Side-chain substitutions in a minibinder for cobalamin adenosyltransferase

The target was cobalamin adenosyltransferase, with the sequence: MRATFQKESVSEELALEMLEAAIGKARELGKAFAIAVVDESGVLKSFIRMDGAPLISVQVAIDKAYTAAGYGLPTHRWYELLMEDRPLAMGAHAINRLIVFGGGYPISVGGRIVGGVGVSGGNAEEDMKVAEAALEVLDKSDTSRGDRERAQEHT

The starting minibinder had the sequence: SEGLTEEELNQRIAQKLYMANQLLSHMIFMLEKETDDEDIKEEAEELKEESNELHDDIVEKSEDGPTADDLEDWKEQLEELLEEIMELRNQ

All structures and outcomes described here were computed from a structural model, so they are plausible predictions that no measurement has verified.

The first design carried M27A in the binder's first helix, and the predicted verdict on binding was neutral. Methionine had rested against the target's Y79, and alanine still reached that ring, which suggested that the longer side chain added little. The starting design remained the running best.

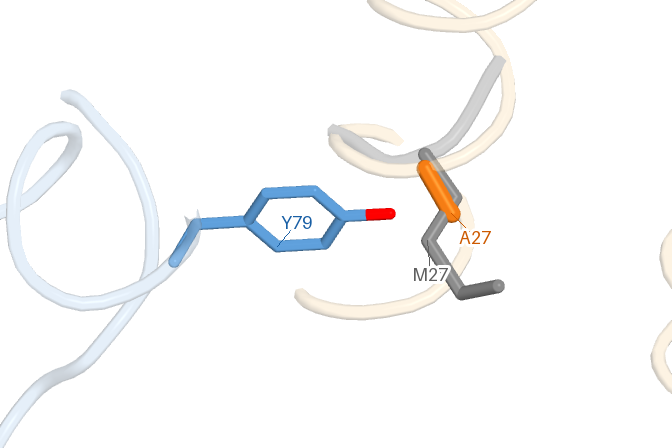
M27A beside the target's Y79, with the old side chain in gray, the new one in orange and the target residue in blue. Only one of the repeated predictions is pictured each time, with dashes for its possible hydrogen bonds; some don't hold up in repeat predictions, and the text doesn't count them.

Judged against the running best, the F29Y design had a firmer predicted hold on the target. Both rings lay against the target's E125 and M128 from the first helix. Tyrosine keeps the aromatic surface and adds a hydroxyl, which may have suited a partly polar patch, although no new hydrogen bond appeared. F29Y was carried forward.

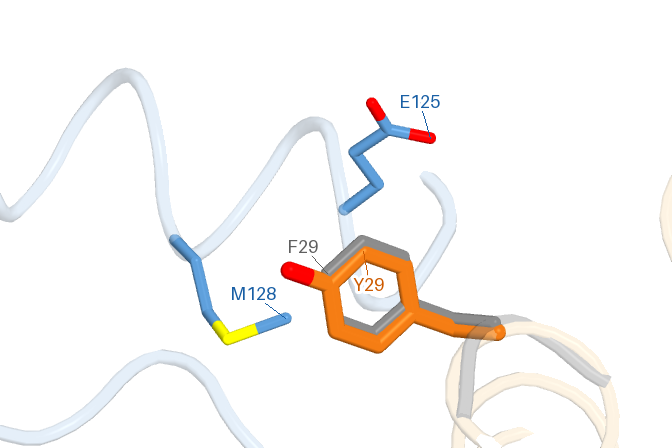
F29Y with the target's E125 and M128.

With S25A swapped in, the binder was predicted to end up much weaker. This first-helix serine had hydrogen-bonded to the backbone of the target's A124, and with alanine the binder could no longer be placed reliably on the target. Since the two residues differ only by a hydroxyl, that bond was probably an important anchor. Serine stayed.

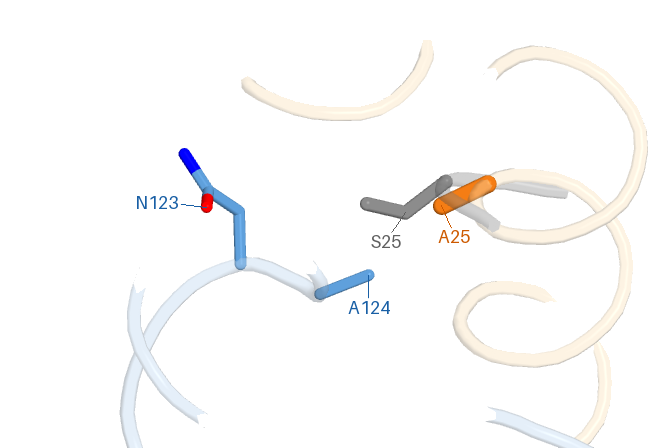
S25A with the target's N123 and A124.

For L23H, also in the first helix, the computed verdict was unfavorable. Leucine and histidine both touched the target's Y79, so the contacts alone did not explain the loss. A rigid, polar ring may have been harder to bury there than a hydrocarbon side chain. Leucine was kept.

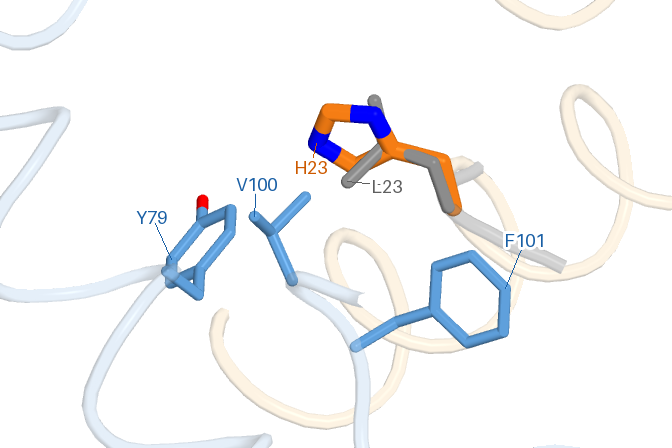
L23H with the target's Y79, V100 and F101.

Compared with the running best, Q15L+H26N+K75L gripped the target more firmly in the model. In the first helix, L15 traded glutamine's hydrogen bond to the backbone of the target's I56 for nonpolar contact with that residue. The smaller N26 still touched the target's H76 and F101, lost Y79, and gained a hydrogen bond to the G102 backbone. Position 75, in the third helix, had no lasting target contact before or after. Elsewhere, the binder's Y18 lost touch with the target's S57, and the binder's E63 lost its salt bridge to the target's R49. No single substitution could be credited, and all three were carried forward.

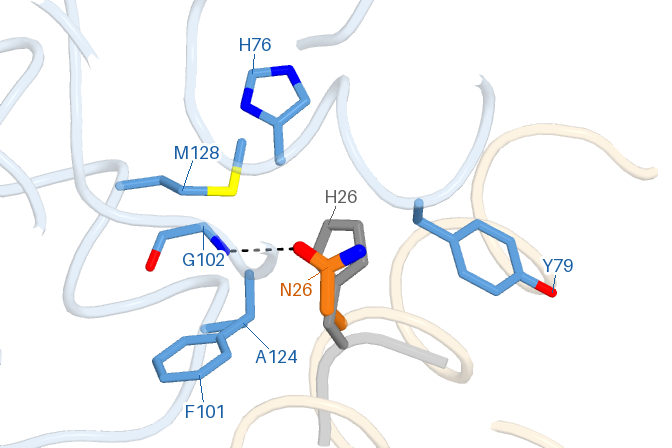
H26N with the target's H76, Y79, F101, G102, A124 and M128.

Swapping in M19I gave a far weaker predicted binder. Isoleucine met the target's F101 as methionine had, and the binder's Y18 even gained a hydrogen bond to the target's S57, so the contacts offered no explanation. Isoleucine branches next to the backbone, and that bulk may have fitted poorly between the first helix and the target. It was dropped.

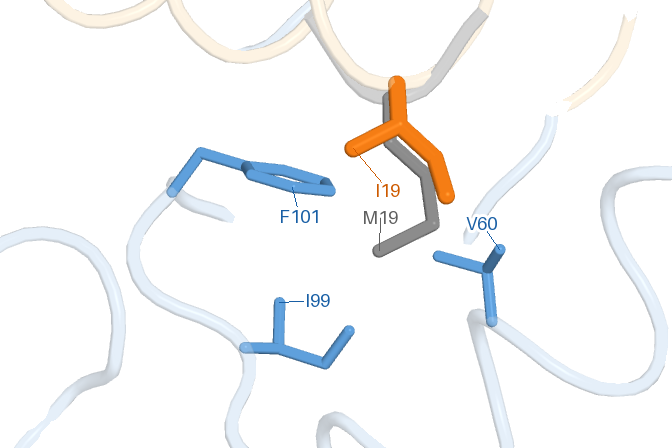
M19I with the target's V60, I99 and F101.

For M19K, at the same position, the predicted verdict was favorable. Lysine also lay against the target's F101, although the binder's E63 lost its hydrogen bond to the backbone of the target's L55. Like methionine and unlike isoleucine, lysine is long, flexible and unbranched, and it can rest its carbons on a ring while its charged tip stays in water. Shape therefore seemed to matter more here than hydrophobicity. M19K joined the running best.

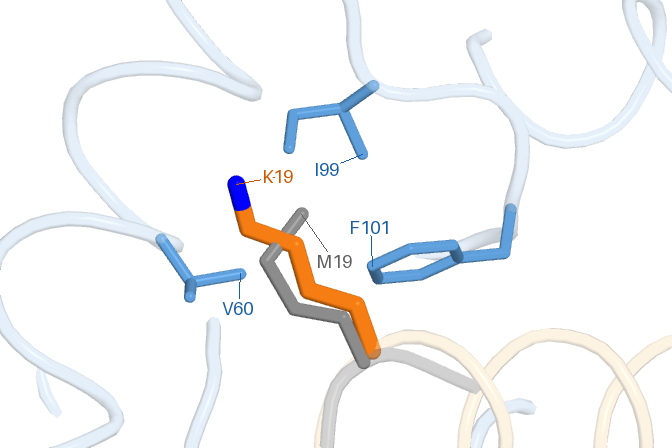
M19K with the target's V60, I99 and F101.

Set against the running best, the V59S design's modelled hold was firmer. Serine kept valine's contact with the target's P54. One turn along the second helix, the binder's E63 regained both the salt bridge to the target's R49 and the hydrogen bond to its L55 backbone, and also settled against L55. A smaller residue may have let this end of the helix seat better. V59S was carried forward.

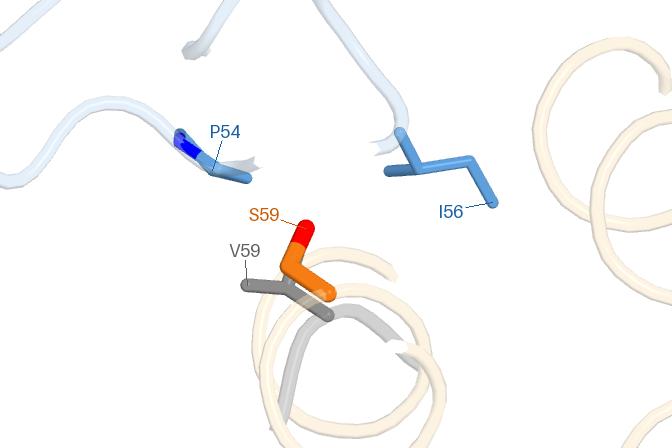
V59S with the target's P54 and I56.

With N26H restoring the original histidine, the design was expected to bind about as well as the running best. Histidine gave up the hydrogen bond to the target's G102, kept F101, and added contact with H76, Y79, A124 and M128. The target's Y79 also gained contact with the binder's M30 but lost its hydrogen bond to the binder's R89. Broader packing apparently balanced the lost bonds, a further reason not to credit H26N alone for the earlier gain. Asparagine stayed.

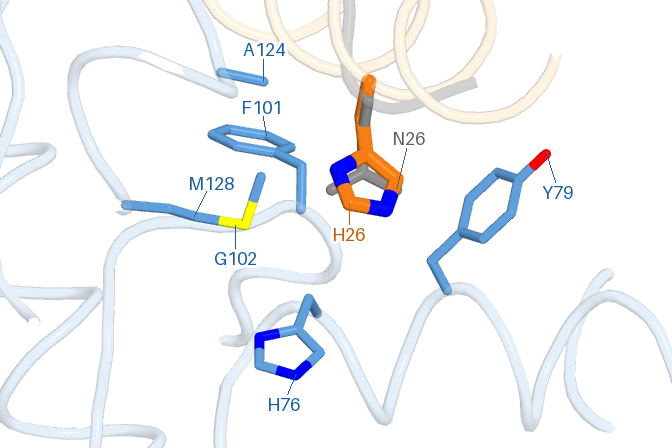
N26H with the target's H76, Y79, F101, G102, A124 and M128.

The computed verdict on R89Y, in the third helix, was neutral. Arginine had hydrogen-bonded to the target's Y79, whereas tyrosine only grazed it. That bond was probably worth little, as is common where water can stand in for a partner. The running best was unchanged.

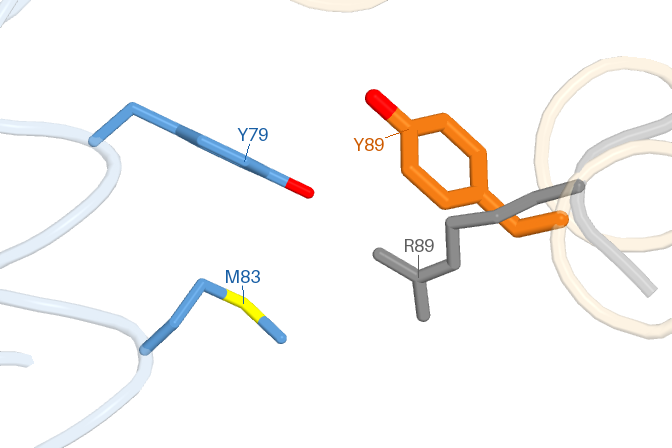
R89Y with the target's Y79 and M83.

Next to the running best, the E53D design's predicted hold was neither firmer nor looser. Neither acid made a persistent contact with the target from this second-helix position, and shortening the side chain preserved its charge. Glutamate was retained.

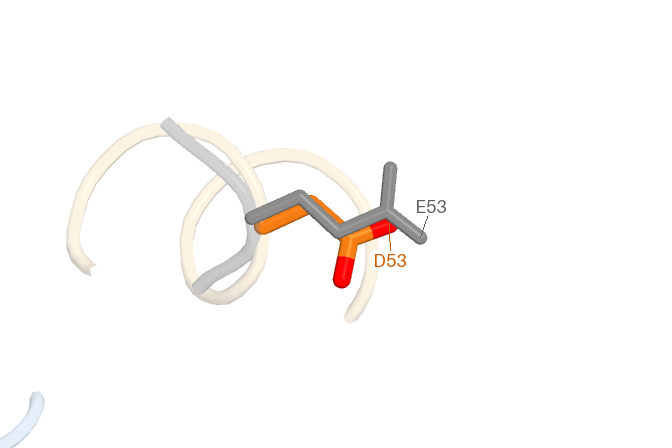
E53D, with no target residue near enough to be drawn.

Introducing E50Q left predicted binding much like that of the running best. It removed a negative charge from the second helix, but neither glutamate nor glutamine engaged the target consistently. It was not carried forward.

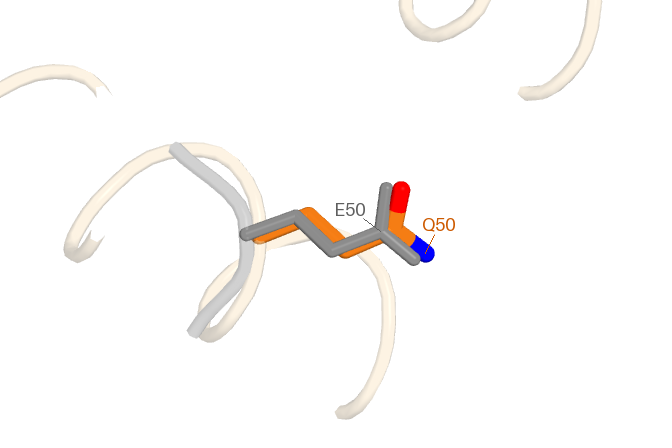
E50Q, with no target residue close enough to show.

For H55Y, the modelled verdict was strongly unfavorable. Like histidine, tyrosine reached from the second helix to hydrogen-bond to the backbone of the target's G121 and touch G122, and it also pressed against G121. The binder's Y18 gained contact with the target's S57, while the binder's Q22 lost a hydrogen bond to the target's D127. The larger ring may have crowded the glycine loop and disturbed its neighbors. Histidine stayed.

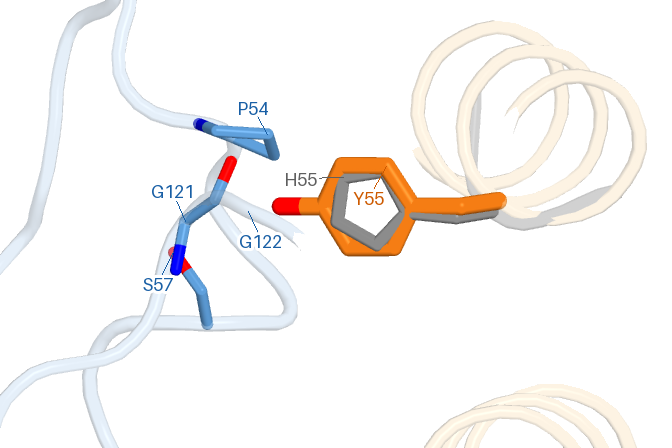
H55Y with the target's P54, S57, G121 and G122.

Judged against the running best, the N52K design had a far looser predicted hold. Asparagine, in the second helix, had hydrogen-bonded to the target's N123, and lysine instead formed a salt bridge with the target's E126. An ion pair at the end of a flexible chain was apparently a poor exchange for a short polar link to the loop. Asparagine was kept.

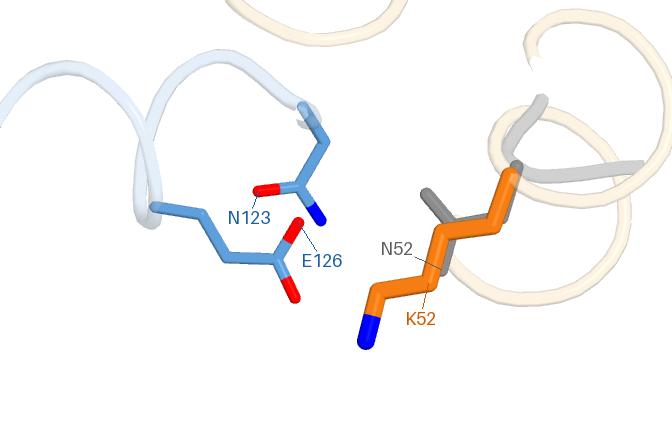
N52K with the target's N123 and E126.

With Q22N+N52D+S62T swapped in, the binder was predicted to perform about like the running best. In the first helix, the shorter N22 still touched the target's F101 but lost the hydrogen bonds to its G122 backbone and to D127. In the second, D52 kept the bond to the target's N123 and also nestled against it, while T62 made fuller contact with the target's I56 than serine had. The binder's Y18 gained contact with the target's S57, the binder's H55 bonded to the target's G122 backbone, and the binder's E32 no longer sat near the like charge of the target's E125. Gains and losses may have cancelled, so none of the three could be called harmless alone. None was adopted.

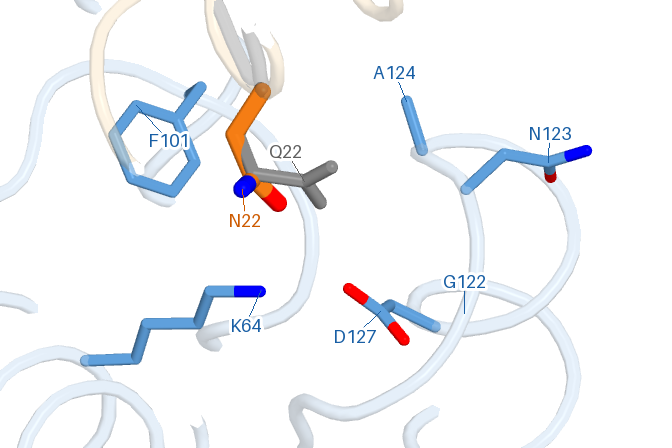
Q22N with the target's K64, F101, G122, N123, A124 and D127.

On Y18I, the predicted verdict was strongly unfavorable. From the first helix, tyrosine had laid its ring against the target's I56 and V60 and hydrogen-bonded to S120. With isoleucine, no dependable bound arrangement emerged, probably because it offered neither the ring's reach nor its hydroxyl. Tyrosine stayed.

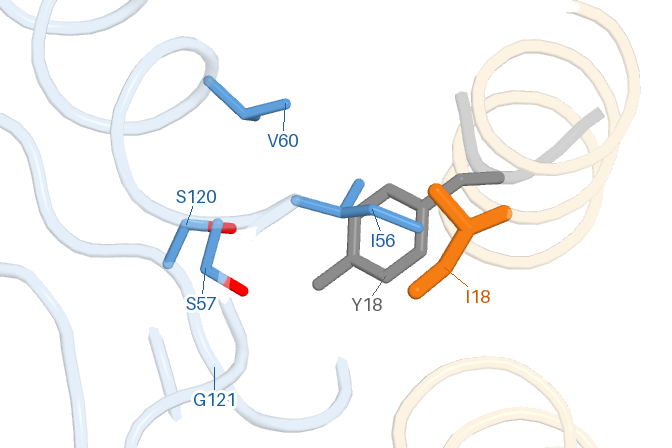
Y18I with the target's I56, S57, V60, S120 and G121.

The best design overall carried Q15L+M19K+H26N+F29Y+V59S+K75L. It was predicted to bind far better than the start, with a confidently modelled interface, and its sequence was: SEGLTEEELNQRIALKLYKANQLLSNMIYMLEKETDDEDIKEEAEELKEESNELHDDISEKSEDGPTADDLEDWLEQLEELLEEIMELRNQ

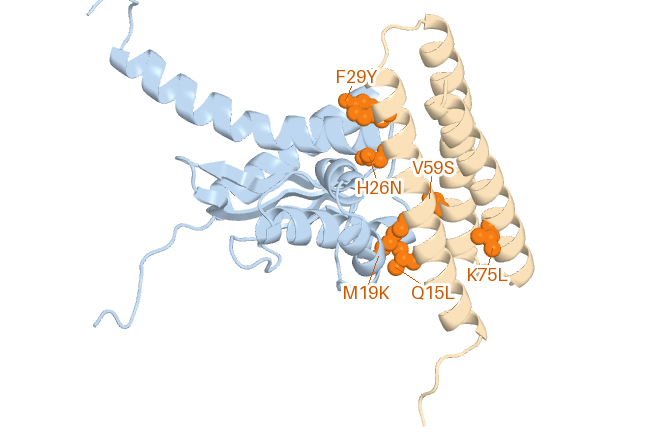
The whole final complex, with the target in pale blue, the binder in pale orange and side chains that differ from the start as orange spheres.

The predictions favored a binder whose first two helices met the target's S120 to A124 stretch with well-fitted hydrogen-bonding groups. On the binder, that meant tyrosine at 18, serine at 25, a short polar residue such as asparagine at 52, and histidine at 55. The binder's Q22 also bonded there, though it was never changed alone.

Around that core, the predictions favored a long, unbranched residue at 19, preferably lysine, against the target's I99 and F101, and tyrosine at 29 against the target's E125 and M128. They also favored a small serine at 59 beside the target's P54, with the binder's E63 reaching the target's R49 and L55. Binder position 26 accepted asparagine or histidine, and 27, 50, 53 and 89 tolerated the substitutions tried. The changes to avoid, in the model, were losing the tyrosine at 18 or the hydroxyl at 25, branching near the backbone at 19, histidine at 23, a long positive side chain at 52, and a larger ring at 55.